Client: My target is peptide deformylase from Eubacteriales: MALRKVLTEGDPTLRKKSRPITAWNERLNVLVADMKETMEAYNGIGLAAPQVGILRRVFVMNIAGEELVAVNPRIVEEEGAVVGEEGCLSLPGLVGDVERPERIILEAEDLEGNTFRQELTGLAAVCVCHETDHLDGILYRDRALSALVDAEERAKERAEEGKEGSDQDEE

The starting binder is this 67-residue miniprotein: QEEKEIFRAFVRKKFLRLKKRYKKLYSKSKSSSRYLLKFSKEEIYKYIFGEDFEIFLRKFRPLLFQF

Backbone model:
């Protein structure tokens, strides 16, 4: 297993379409293992192969120990809409508000080549949508409701909002 | 339930790794994000495993979940 470099916005690779996986071989196993190690090292919860310079339709996700490896992922159902904050390892330091389905059905292959379907909601659904977009050269900036902002400034603003509300005396 | 405690522990791990990185990065500079360094491990634990978890998560979500 080896760390790979995560590409950042400006690299043309991030805007290219990734090709399907057609063979389940050792190269795929090595790529997925490297992506998992890279995702953990970058403190991320999801990573798509184009983010490490490999134009193949595969992503990995790990949320609180719940791992997902999705080969040739397809979102076959979407329901609802919720606005949430997203950040991307390829757009470091930025955050934006994106509308995503509240619930999805993901269809993909695992590392053994078996097709599976999985219902996802919440953070996992957002992550799967985000990672699947990467495979088509789509960055979350493209879907954001407004310009991306500095993530540290937004977090500071949110900390101050709670304090601001409690600092005011009411008569 | 056990799943909620597992998720909260995951959030704590993410936050502590971020705080460690910030301490390293901002030891030589003044940054608007220094407020993260004001929280002790004990305070972080209290927020994450207490009634204030959703408030804590709302404040720091922009920094914690990267895809």
């Amino acid at each position: 297993m080896a760390l790979r470099k995560v590409l950042t916005e400006g690299d043309p690779t991030l805007r290219k379409k990734s090709r399907p996986i057609t063979a389940w071989n050792e190269r795929l196993n090595v790529l997925v293992a490297d992506m998992k190690e890279t995702m953990e090292a970058y403190n991320g919860i999801g990573l798509a192969a184009p983010q490490v310079g490999i134009l193949r339709r595969v992503f990995v996700m790990n949320i609180a120990g719940e791992e997902l490896v999705a080969v040739n992922p397809r979102i076959v159902e979407e329901e609802g809409a919720v606005v949430g904050e997203e950040g991307c390892l390829s757009l470091p330091g930025l955050v934006g508000d994106v509308e995503r389905p509240e619930r999805i059905i993901l269809e993909a292959e695992d590392l053994e080549g078996n097709t599976f379907r999985q219902e996802l909601t919440g953070l996992a659904a957002v992550c799967v949508c985000h990672e699947t977009d990467h495979l088509d050269g789509i960055l979350y900036r493209d879907r954001a409701l407004s310009a991306l902002v500095d993530a540290e400034e937004r977090a500071k603003e949110r900390a101050e909002e709670g304090k601001e509300g409690s600092d005011q005396d009411e008569e | 339930q056990e799943e909620k405690e597992i998720f909260r522990a995951f959030v704590r791990k993410k936050f502590l790794r971020l705080k460690k990185r910030y301490k390293k990065l901002y030891s030589k500079s003044k940054s608007s994000s220094r407020y993260l360094l004001k929280f002790s491990k004990e305070e972080i634990y209290k927020y994450i495993f207490g009634e204030d978890f959703e408030i804590f998560l709302r404040k720091f979500r922009p920094l914690l979940f990267q895809f």

How does it sit?

Consultant: Every structure and outcome here is computed, and none is measured. The binder's first helix lies along the target's Glu40, Asn43, Ile45 and Ile63. Its third helix and the loop bearing Tyr35 meet the target helix spanning Ala151 to Ala159. The binder's terminal Phe67 sits among the target's Ile45, Leu123, Val126, Cys127 and His130.

Client: Can I order glutamine in place of Phe7 and phenylalanine in place of Tyr26 without losing binding?

Consultant: No, predicted binding drops sharply, and no reliable pose emerges. Phe7 rests against the target's Ile63, while Tyr26 has no lasting contact. Making that greasy contact polar may be the problem, but the edits come together.

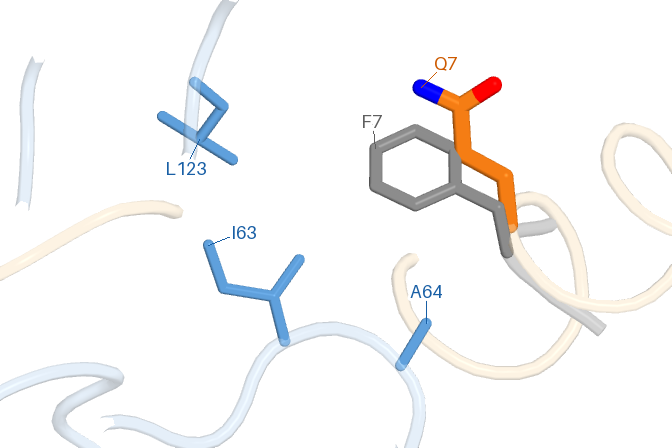
Glutamine in place of Phe7 near the target's Ile63, Ala64 and Leu123, with the old side chain gray, the new orange and target residues blue. Dashes in these pictures mark polar contacts in a single prediction; the text follows the consensus of the predictions, so the two can differ.

Client: Are leucine in place of Tyr22, phenylalanine in place of Tyr35 and glutamate in place of Lys59 predicted to be an improvement?

Consultant: No, a large step backward, with no dependable placement. On the target, Tyr22 hydrogen-bonds to Glu152, Tyr35 covers Lys156 and Ala159, and Lys59 lies against Arg158 and Ala159. Leucine cannot make that hydrogen bond, though any of these edits could contribute.

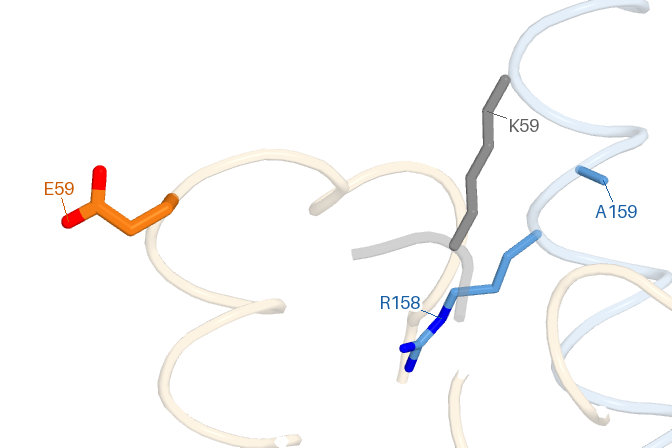
Glutamate in place of Lys59, overlaid on the earlier pose beside the target's Arg158 and Ala159.

Client: What is the predicted effect of methionine in place of Arg21?

Consultant: None. Arg21 has no stable contact, and methionine reaches the target's Asn43. However, the binder's Lys14 and Arg17 lose hydrogen bonds to that residue, perhaps cancelling the gain. The working design stays unchanged.

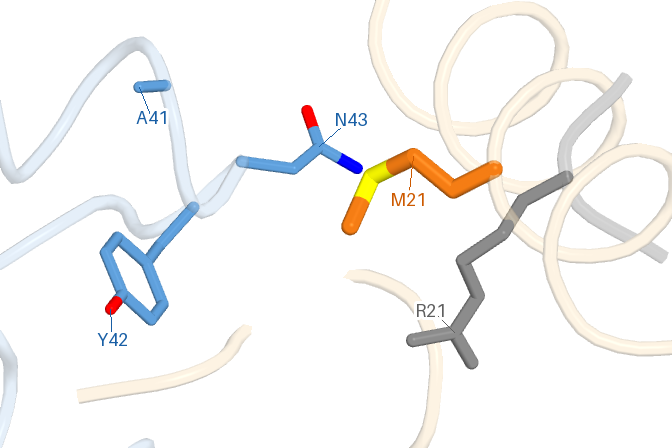
Methionine in place of Arg21, with the target's Ala41, Tyr42 and Asn43.

Client: Does leucine in place of Tyr35 improve recognition?

Consultant: No, predicted recognition is unaffected, so tyrosine stays. The ring's contacts with the target's Lys156 and Ala159 give way to packing against Ala155 and a backbone hydrogen bond to Glu152, apparently an even trade.

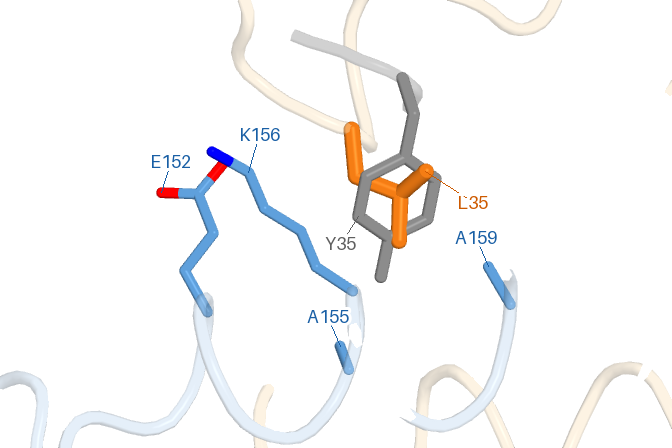
Leucine in place of Tyr35, with the target's Glu152, Ala155, Lys156 and Ala159.

Client: Would you anticipate weaker binding with tryptophan in place of both Phe10 and Phe67, plus arginine in place of Lys14?

Consultant: Yes, much weaker binding is predicted. Trp10 keeps the same partners. Trp67 reaches more of the target's pocket but loses the backbone hydrogen bond to Gln51, and Arg14 drops the bond to the target's Gly44. The binder's Lys13 also loses its salt bridge to the target's Glu40. Bulkier side chains may disturb the fit even while touching more.

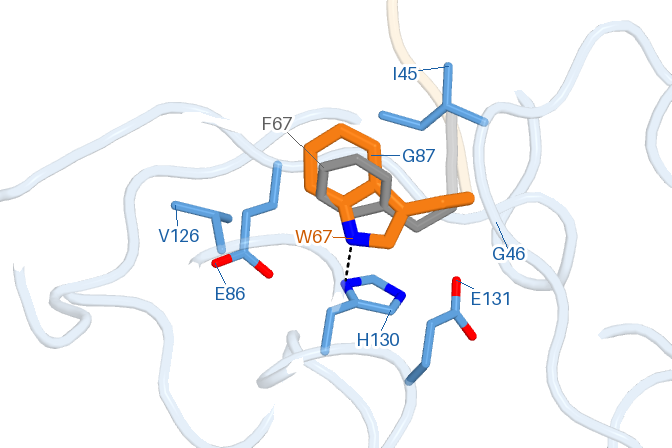
Tryptophan in place of Phe67, with target residues including Ile45, Val126, His130 and Glu131.

Client: Can I safely order methionine in place of Phe10 and asparagine in place of Leu64?

Consultant: No, binding likely falls steeply, and the predicted placement is uncertain. Phe10 covers the target's Ile45, Ile63 and Ala64, whereas Leu64 only grazes its Asn43. That hydrophobic patch may prefer a rigid ring, although asparagine could also unsettle the binder's helix.

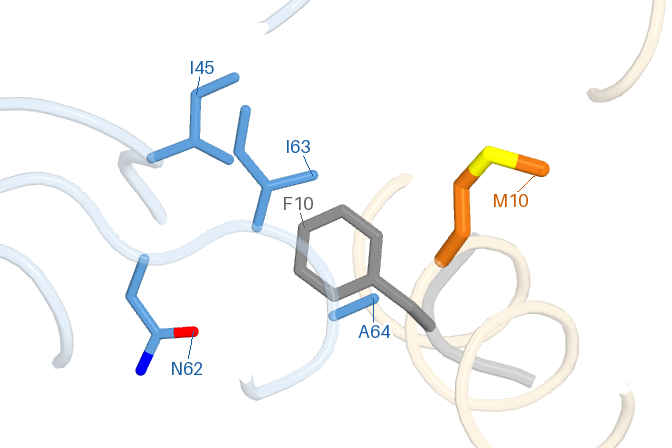
Methionine in place of Phe10, overlaid on the earlier pose near the target's Ile45, Ile63 and Ala64.

Client: Do phenylalanine in place of Ile6, tyrosine in place of Lys13 and histidine in place of Phe67 beat the working design?

Consultant: No, they are predicted to be far worse, without a trustworthy pose. Ile6 touches the target's Ala64, and Lys13 pairs with its Glu40. Tyrosine removes that charge, and histidine brings polarity into Phe67's largely hydrophobic pocket. Their effects cannot be separated.

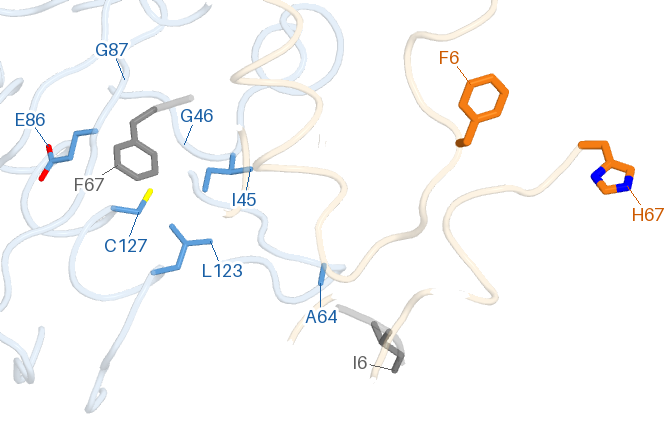
Histidine in place of Phe67 and phenylalanine in place of Ile6, overlaid on the earlier pose near the target's Ile45, Ala64, Leu123 and Cys127.

Client: What is the expected consequence of isoleucine in place of Lys59?

Consultant: Improvement. Isoleucine keeps lysine's contacts with the target's Arg158 and Ala159 and adds Ala155. A branched hydrophobic side chain plausibly suits those alanines, and it removes a positive charge beside the arginine. This candidate becomes the working design.

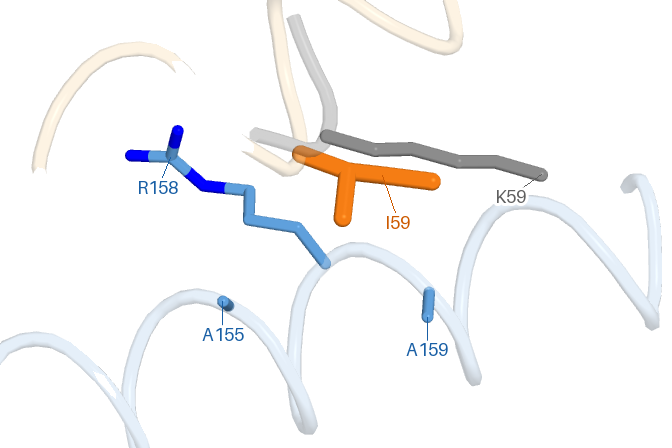
Isoleucine in place of Lys59, with the target's Ala155, Arg158 and Ala159.

Client: Do glutamine in place of Lys14 and isoleucine in place of Phe67 improve recognition?

Consultant: No, predicted recognition worsens. Glutamine still bonds to the backbone of the target's Asn43, but loses that side chain and Gly44. Isoleucine retains the backbone bonds to the target's Gly87 and Leu89, yet gives up Gln51, Glu86, Leu123 and Val126. It probably underfills the pocket, though either edit may matter.

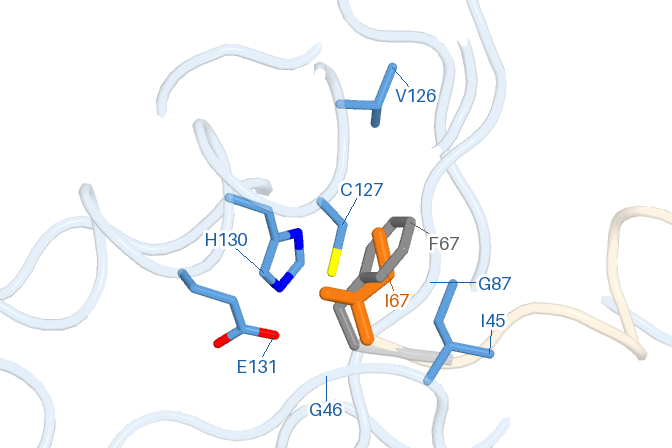
Isoleucine in place of Phe67, with target residues including Ile45, Val126, Cys127 and His130.

Client: Would you anticipate weaker binding from methionine in place of Phe10, leucine in place of Lys14 and tryptophan in place of Leu63?

Consultant: Yes, far weaker in the prediction, with no settled pose. Phe10's ring goes again, and leucine cannot supply Lys14's side-chain hydrogen bonds around the target's Asn43. Tryptophan may also be too bulky where Leu63 meets the target's Ala151.

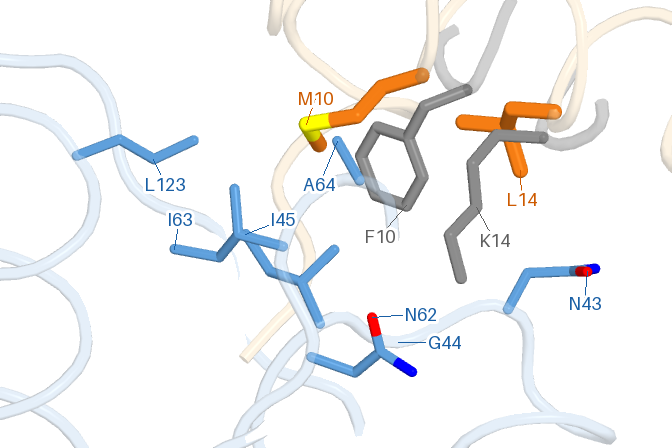
Methionine in place of Phe10 and leucine in place of Lys14, near the target's Asn43, Gly44, Ile45 and Ile63.

Client: Can I order lysine in place of Glu2 without losing binding?

Consultant: Yes, predicted binding holds steady. Neither residue keeps contact with the target, which probably explains why reversing the charge matters so little. The edit is not carried forward.

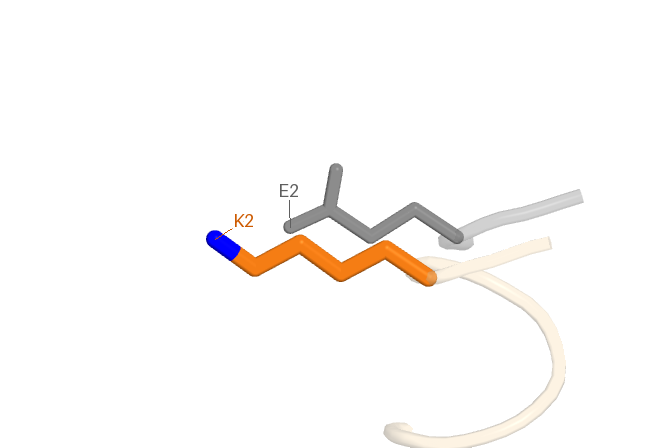
Lysine in place of Glu2, with no target residue close enough to draw.

Client: Are methionine in place of Ile59 and serine in place of Leu63 predicted to be an improvement?

Consultant: No, a major step backward, leaving the pose in doubt. Both original residues face the alanine-rich target helix, Ile59 at Ala155 and Ala159, and Leu63 at Ala151. Small, polar serine may leave that surface uncovered, but methionine could share responsibility.

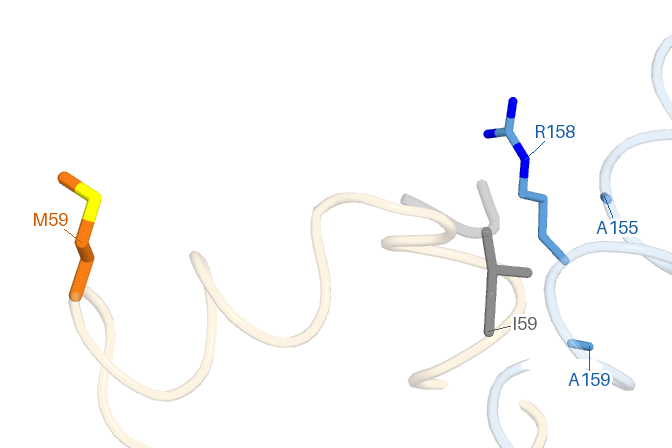
Methionine in place of Ile59, overlaid on the earlier pose beside the target's Ala155, Arg158 and Ala159.

Client: Briefly, what is predicted for aspartate in place of Leu18, arginine in place of Tyr35 and serine in place of Leu63?

Consultant: A steep decline, with no convincing pose. Leu18 only brushes the target's Asn43, but a charge there might disturb the binder's own packing. Arginine brings like charge toward the target's Lys156, and serine again removes the leucine beside its Ala151. No single cause stands out.

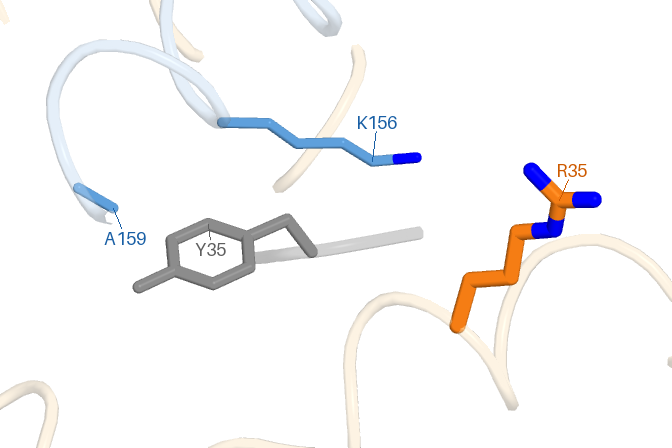
Arginine in place of Tyr35, overlaid on the earlier pose beside the target's Lys156 and Ala159.

Client: Do methionine in place of both Arg21 and Leu63, plus serine in place of Arg34, improve recognition?

Consultant: Yes, predicted recognition improves, and all three join the working design. Met63 extends from the target's Ala151 to Glu152, while Ser34 replaces a salt bridge to that glutamate with a hydrogen bond. Met21 trades a bond to the backbone of the target's Ala41 for contact with Asn43. It made little difference alone earlier, so the gain may lie around Glu152.

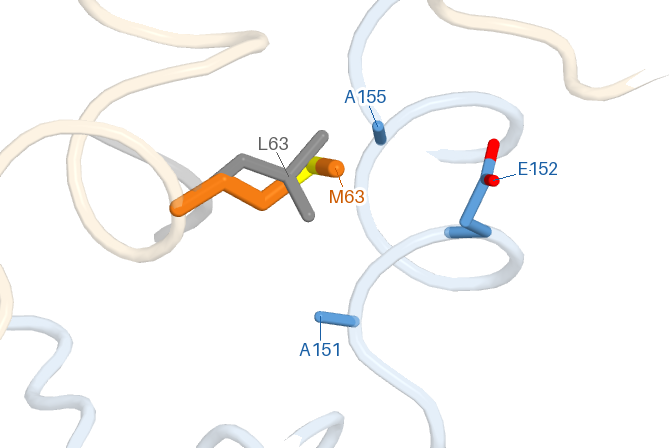
Methionine in place of Leu63, with the target's Ala151, Glu152 and Ala155.

Client: Would you anticipate weaker binding with aspartate in place of Ser33 and serine in place of Arg58?

Consultant: No, better binding is predicted, and both edits are kept. Arg58 forms a salt bridge with the target's Glu161 but also sits against its like-charged Arg158. Serine scarcely reaches the target, so relieved repulsion may outweigh the lost bridge. Asp33 skims the target's Glu152 where serine had no regular contact, and its share is unclear.

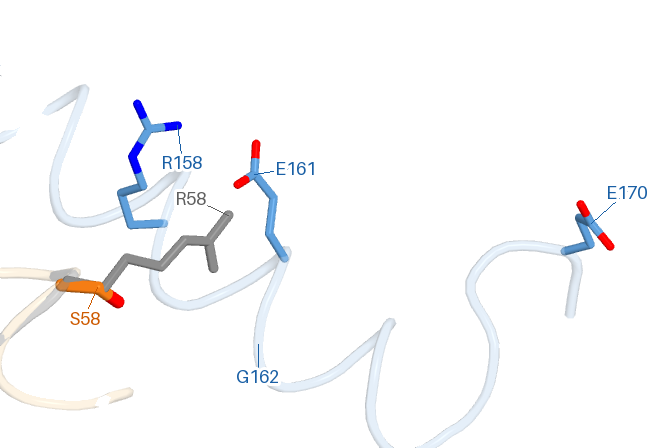
Serine in place of Arg58, with target residues including Arg158 and Glu161.

Client: Can I order phenylalanine in place of Tyr35 without losing binding?

Consultant: Yes, predicted binding should hold steady. Both rings lie against the target's Ala155, Lys156 and Ala159, and the bond to Glu152 comes from the binder's backbone. The hydroxyl seems dispensable, though the working design keeps it.

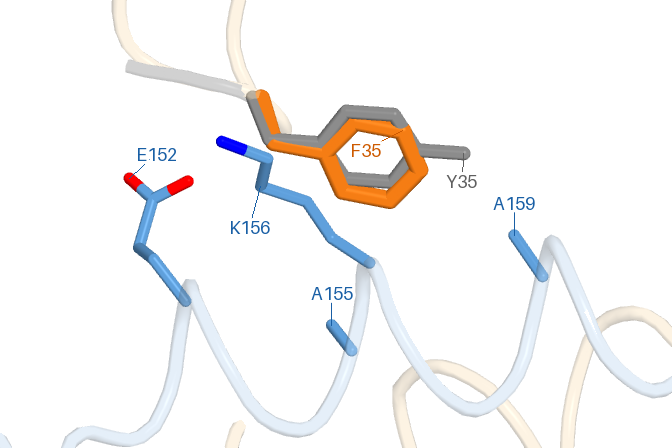
Phenylalanine in place of Tyr35, with the target's Glu152, Ala155, Lys156 and Ala159.

Client: Is glutamate in place of Ser34 predicted to be an improvement?

Consultant: No, a large step backward. The hydrogen bond to the target's Glu152 disappears, the binder's Tyr22 loses that same partner, and Tyr35 leaves the target's Ala155. Repulsion between the glutamates probably displaces the loop.

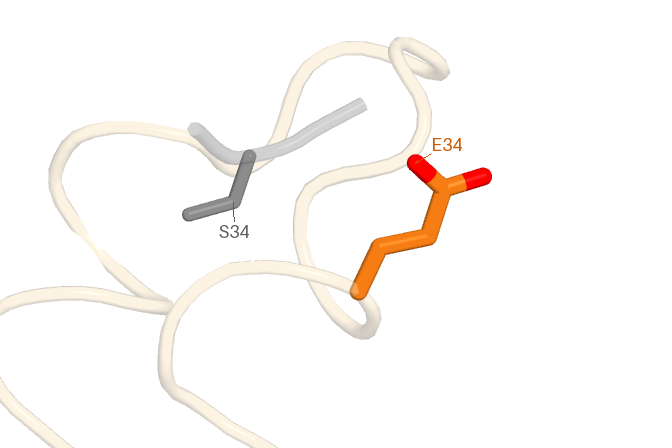
Glutamate in place of Ser34, with the old binder overlaid on the new pose and no target residue close enough to draw.

Client: Which design is best overall?

Consultant: The one carrying Met21, Asp33, Ser34, Ser58, Ile59 and Met63. Its modelled interface is confident, and it is predicted to bind far better than the start: QEEKEIFRAFVRKKFLRLKKMYKKLYSKSKSSDSYLLKFSKEEIYKYIFGEDFEIFLSIFRPMLFQF

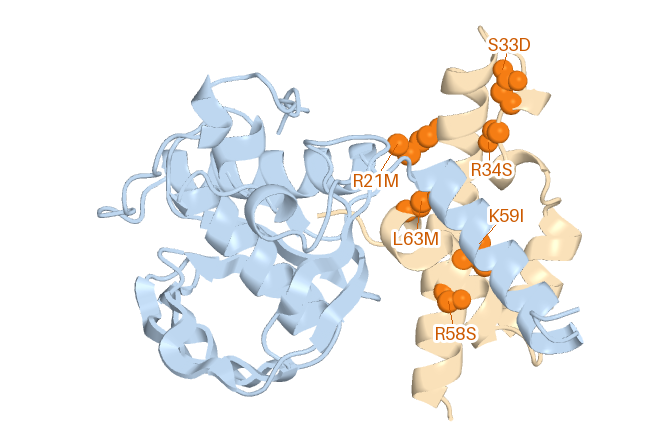
The final complex, with the target pale blue, the binder pale orange and side chains changed from the start as orange spheres.

Client: So what does this target want?

Consultant: The predictions favor hydrophobic side chains along its Ala151 to Ala159 helix: isoleucine at binder position 59, methionine or leucine at 63, and tyrosine, phenylalanine or leucine at 35. The target's Glu152 suits a hydrogen-bond donor such as the binder's Ser34, and its Arg158 seems to prefer uncharged neighbors at 58 and 59.

They also favor keeping the binder's Phe67 in the pocket, Phe10 over the target's Ile45 and Ile63, and Lys14 beside its Asn43 and Gly44, although these change only alongside other edits. Avoid glutamate at binder position 34, and be wary of serine at 63 or of replacing Phe7, Phe10 or Phe67.